# Side-chain swaps in a minibinder against a Parcubacteria four helix bundle protein

Target, a four helix bundle protein from the unclassified Parcubacteria group: MPYNQKYSNNYFPKKPVKTFQDLEIYQKALEASVAVANNLMKKEKTEKDEQEAEAAELIRHNMLPCALGLPHLIAEAHSYRFGAGTDCLVLLEKVMVNCNKMVVYIEQVRDICQIGLEHEFFEELIKKYLYIRRKTLNLQRVWKKYIEHPDVPLQKLPLR

Starting binder, 75 residues: MEELLEWLLSGSGEPYTPEERRALRRAIEAQPPAAIRRGARLLRKAQAGVEPLTPEERRDFARFIINVGFQFANE

The site centers on a target helix carrying basic R134, R141 and K145, polar N138, and hydrophobic V142, W143 and Y146. Nearby lie target H78, R81, F82 and the stretch from K14 to E24. The binder meets this surface with helices 1, 2 and 4 and the loop after helix 1.

All structures and binding outcomes here are computed predictions, not measurements. Each trial modifies the best design so far, called the parent, and is compared with it.

## Trial 1: R58E

R58E, in helix 4, is predicted to be harmless but no improvement, so the parent stays. Both residues hydrogen-bond to target Y146 through their backbone, which may explain why reversing the charge matters little.

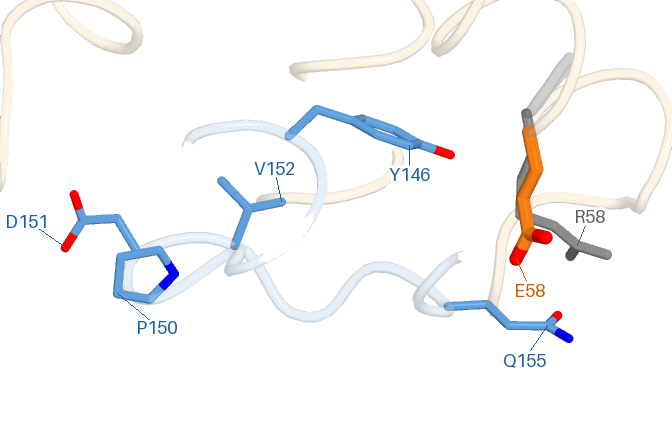
R58E near target Y146 and D151, with the old side chain gray, the new one orange and target residues blue. Dashes in these pictures mark polar contacts in a single prediction; only those that persist from model to model count as bonds in the text.

## Trial 2: W7F/A62K

W7F/A62K outperforms the parent in silico and replaces it. In helix 1, F7 keeps tryptophan's contacts with target K145 and adds target H149. In helix 4, A62 touched only target Y146, whereas the longer lysine also reaches F82 and hydrogen-bonds to the G83 backbone. Either swap could supply the gain.

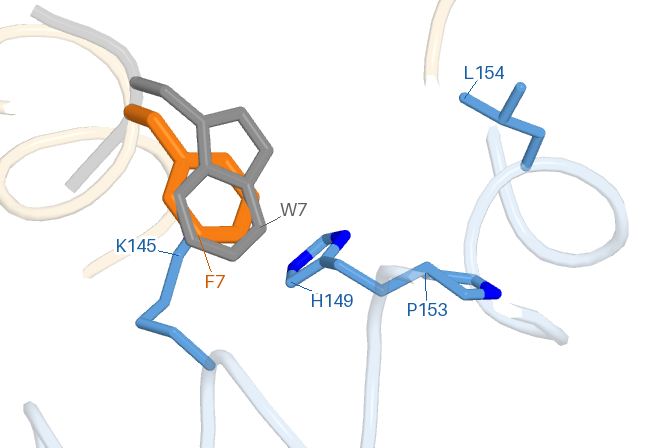
W7F beside target K145 and H149.

## Trial 3: F61W/I65V

F61W/I65V performs on a par with the parent in silico and is not kept. Binder position 61 trades target P150 for Y146, while V65 retains target V142 and Y146 and adds W143. Both helix 4 positions stay hydrophobic, which may be enough.

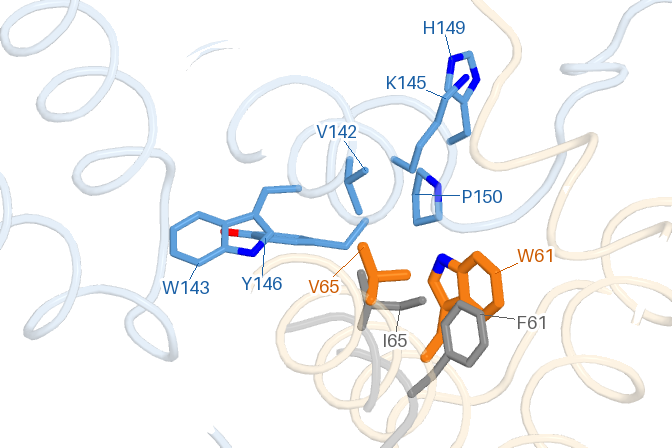
F61W/I65V with target V142, W143, Y146 and P150.

## Trial 4: F7W/I66M

F7W/I66M is expected to be a weaker binder and is dropped. Restoring tryptophan gives up target H149. In helix 4, branched I66 lay against target R81, F82 and W143, but flexible methionine holds only W143. Binder K62 also loses target F82. Either swap could be responsible.

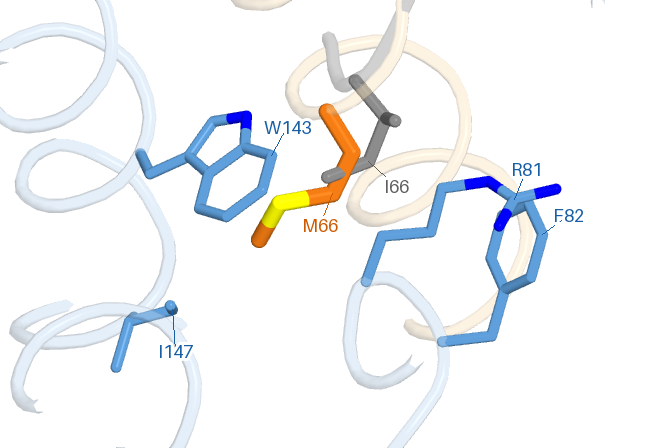
I66M among target R81, F82 and W143.

## Trial 5: S10F/F72M

S10F/F72M is predicted to destabilize the complex, and the parent stands. In the binder's loop, phenylalanine keeps the backbone hydrogen bond to target K145 but lacks the hydroxyl for serine's side-chain bond. In helix 4, M72 still meets target N138 and V142. The cost may lie in the lost hydroxyl, the lost ring at 72, or both.

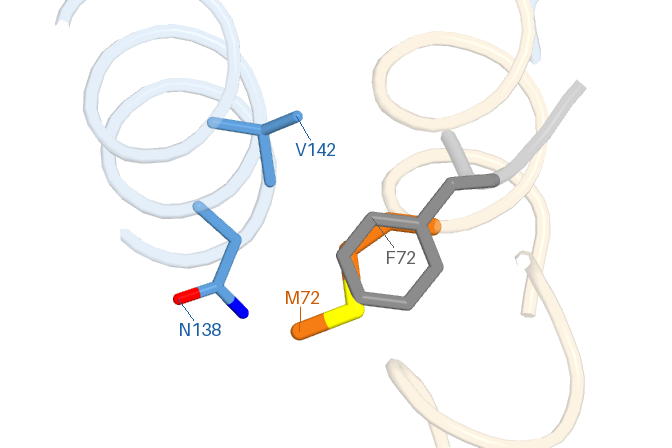
F72M against target N138 and V142.

## Trial 6: L8M

L8M underperforms in silico and is discarded. Leucine in helix 1 rests against target K145, whereas methionine only grazes K145 and V142. Helix 4 contacts also rearrange, with gains and losses. Leucine's compact branching may fit better against the hydrocarbon stem of the lysine.

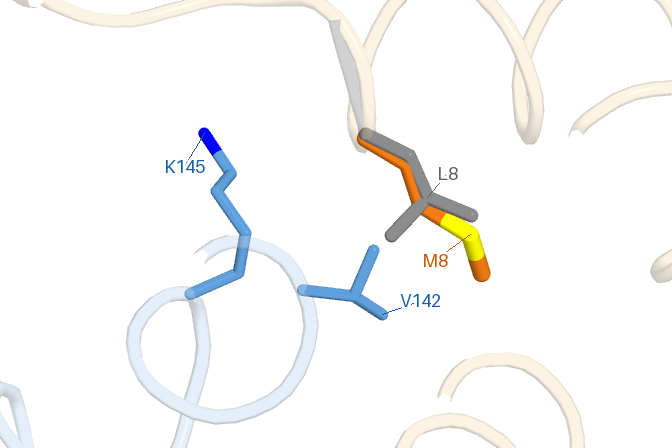
L8M near target V142 and K145.

## Trial 7: E20K

E20K is predicted to be harmful and is not adopted. Glutamate in helix 2 forms a salt bridge with target R134 and a hydrogen bond with N138. Lysine loses both, and binder E14 loses its own bridge to R134. A positive charge probably suits this basic patch poorly.

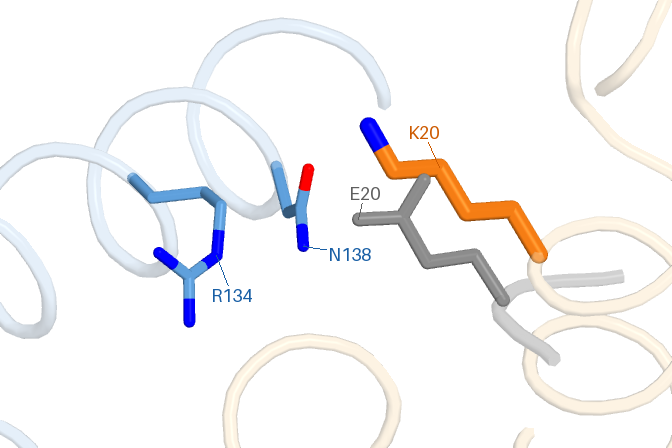
E20K with target R134 and N138.

## Trial 8: E75K

E75K leaves predicted binding about the same, so the parent stays. The binder's last residue leaves target K14 and merely brushes E24. The binder shifts position, and its A73 gains contact with target L139. The terminal side chain seems to contribute little.

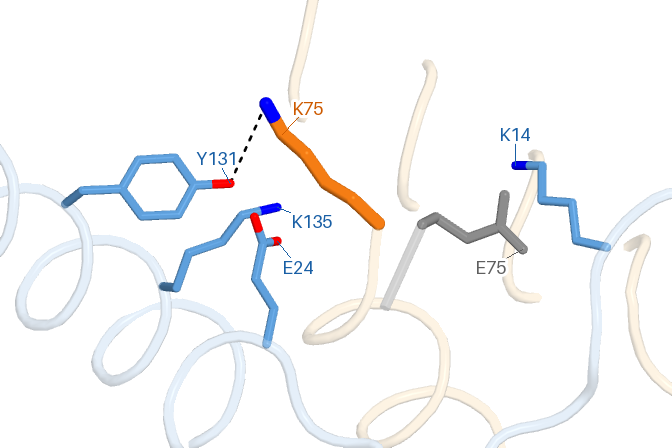
E75K near target K14, E24 and K135.

## Trial 9: L8K/F72L

L8K/F72L is expected to be a far weaker binder and is dropped. The binder can no longer be placed reliably, so there are no new contacts to interpret. In principle, K8 puts a like charge beside target K145, and L72 offers target N138 and V142 less surface than a ring does.

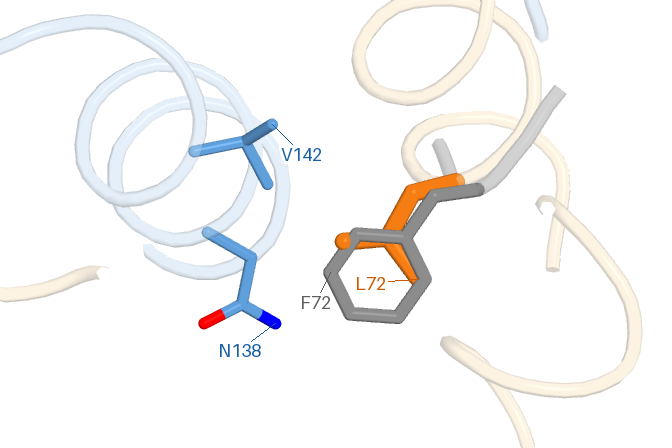
F72L with target N138 and V142.

## Trial 10: Y16L

Y16L underperforms the parent in silico and is set aside. The loop tyrosine lies against target N138 and R141, while leucine reaches only R141. A broad aromatic ring probably spans these side chains better.

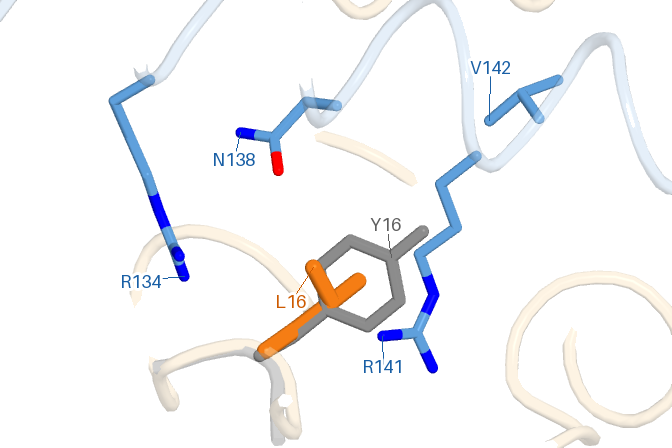
Y16L beside target N138 and R141.

## Trial 11: I66S/E75R

I66S/E75R is predicted to destabilize the complex severely and is not kept. Small, polar S66 retains target F82 but loses R81 and W143, and R75 leaves target K14. The binder shifts, its F70 and N74 both losing target V17. Since E75K was tolerated, lost hydrophobic bulk at 66 is the likelier cause.

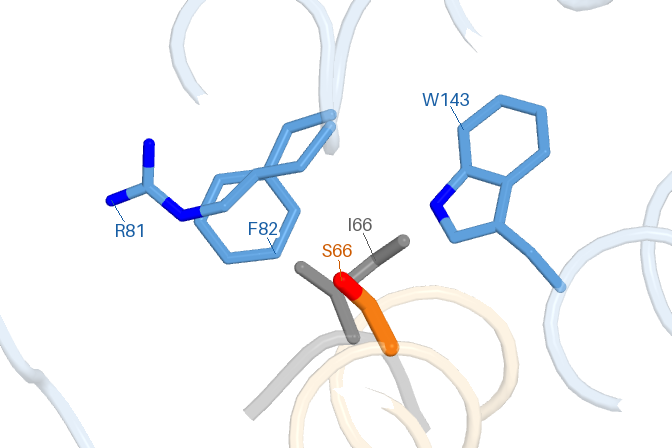
I66S among target R81, F82 and W143.

## Trial 12: Q71N/E75R

Q71N/E75R is predicted to be harmless, without displacing the parent. In helix 4, Q71 only skimmed the target loop from K14 to V17, and asparagine makes no lasting contact. R75 again gives up target K14. Its tolerance here further implicates I66S in trial 11.

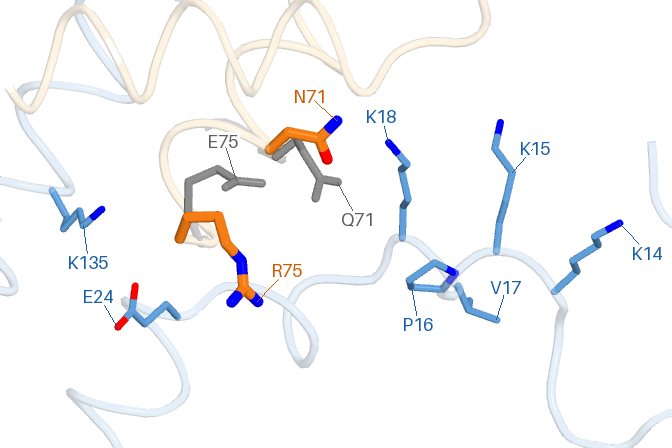
Q71N/E75R near target K14, V17, E24 and K135.

## Trial 13: V68K/Q71V

V68K/Q71V underperforms by a wide margin in silico and is discarded. Both original helix 4 residues touch the target only lightly, V68 at V142 and Q71 along the K14 loop. The variant has no reliable placement, so contacts do not explain the loss.

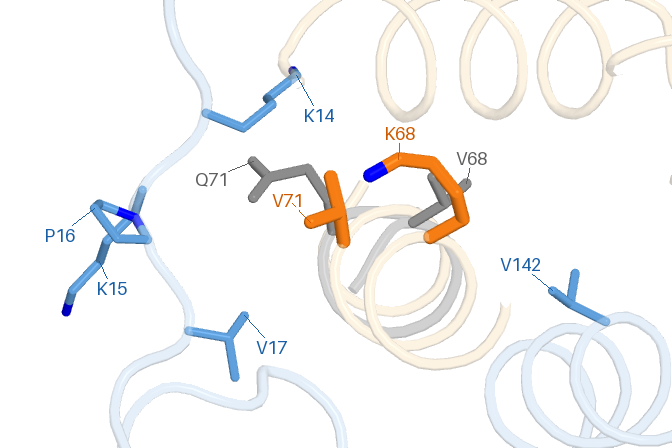
V68K/Q71V with target K14, V17 and V142.

## Trial 14: F7Y/G13D

F7Y/G13D is expected to be a stronger binder and becomes the parent. Tyrosine keeps a ring against target K145, reaches P153, and adds hydrogen bonds to the backbone of target K145 and H149. Binder loop position 13 makes no lasting contact before or after. The new hydroxyl is a plausible cause, but aspartate could also help through loop shape or attraction to the basic site.

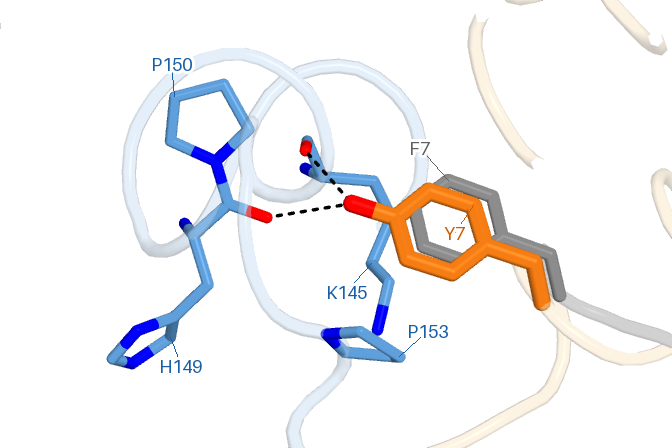
F7Y beside target K145, H149 and P153.

## Trial 15: S10N/F72L

S10N/F72L is predicted to be very harmful, so the parent stands. N10 loses serine's side-chain hydrogen bond to target K145, and L72 keeps target N138 but loses V142. Both variants containing F72L fare very poorly, suggesting that the ring matters, though neither isolates it.

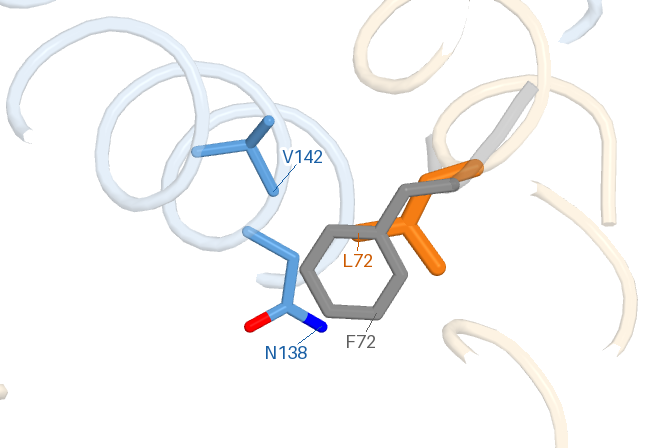
F72L next to target N138 and V142.

## Trial 16: F70E

F70E, in helix 4, is predicted to stabilize the complex and is carried forward. Phenylalanine sat among target V17, L23, H78, R81 and W143. Glutamate still touches the hydrophobic members of this pocket, while forming a hydrogen bond with H78 and a salt bridge with R81. Its carboxylate probably satisfies polar groups that the ring only leaned against.

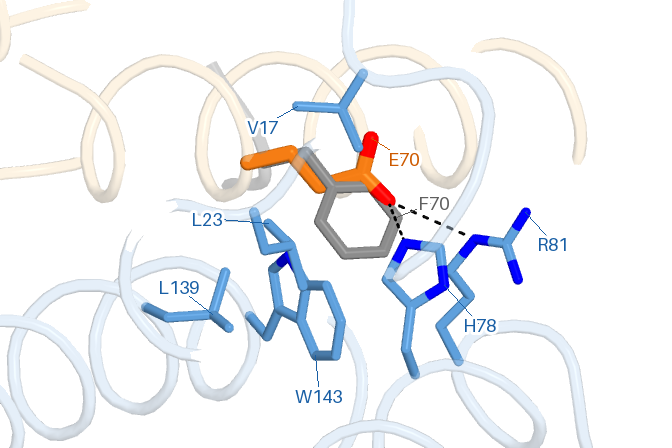
F70E among target V17, L23, H78, R81 and W143.

## Trial 17: E20R

E20R greatly underperforms the parent in silico and is dropped. Here glutamate bridges to both target R134 and R141. Arginine keeps the hydrogen bond to target N138 but loses both bridges and brings a like charge close to R141. Binder E14 and P15 also lose target R134. As with E20K, charge reversal is the likely cause.

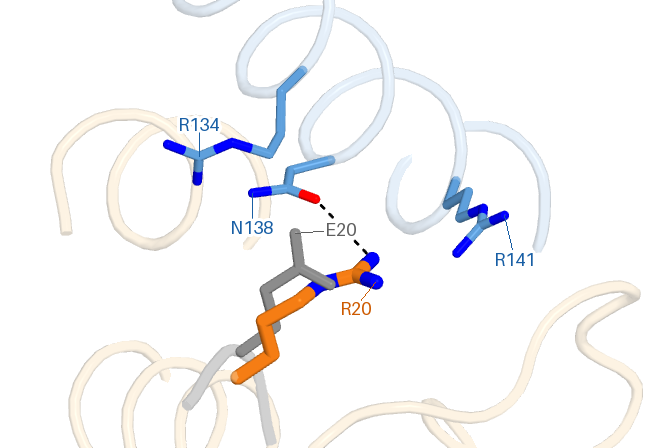
E20R with target R134, N138 and R141.

## The resulting design

The best design carries W7Y/G13D/A62K/F70E, accumulated in trials 2, 14 and 16. It far outperforms the starting binder in silico, and its interface is confidently predicted.

Final sequence: MEELLEYLLSGSDEPYTPEERRALRRAIEAQPPAAIRRGARLLRKAQAGVEPLTPEERRDFKRFIINVGEQFANE

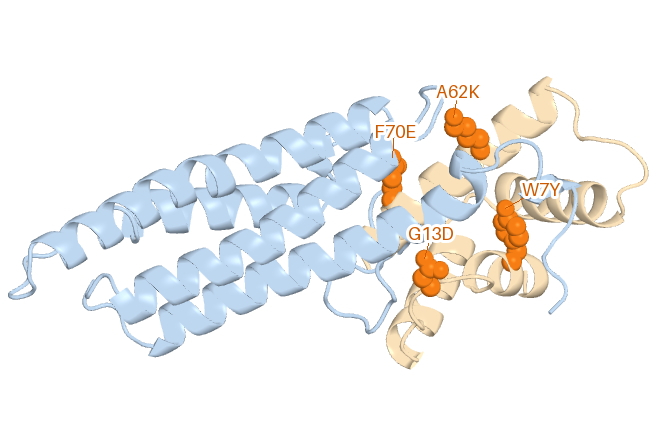
The final complex, with the target pale blue, the binder pale orange and the W7Y/G13D/A62K/F70E side chains as orange spheres.

## What this target wants from a binder

The predictions favor acidic side chains facing the target's arginines: binder E20 at R134 and R141, and binder E70 at R81 and nearby H78. Single swaps support both choices. They also favor leucine at binder position 8, against target K145, and tyrosine at 16, against target R141.

Paired swaps give less certain guidance. Around target K145, the predictions favor binder Y7 and S10, each with a hydrogen-bonding hydroxyl. Along helix 4, they favor long K62 reaching target F82, branched I66 against target F82 and W143, and aromatic F72 over target N138 and V142. Binder positions 61 and 65 accept the similar hydrophobic residues tried, and 58 and 75 tolerate charge reversal.

The clearest thing to avoid is a positive charge at binder position 20. Designs that put a small polar residue at 66, replace both S10 and F72, or carry L8K/F72L are also disfavored. Finally, light contact does not guarantee that a position is free to change, as the large predicted loss with V68K/Q71V shows.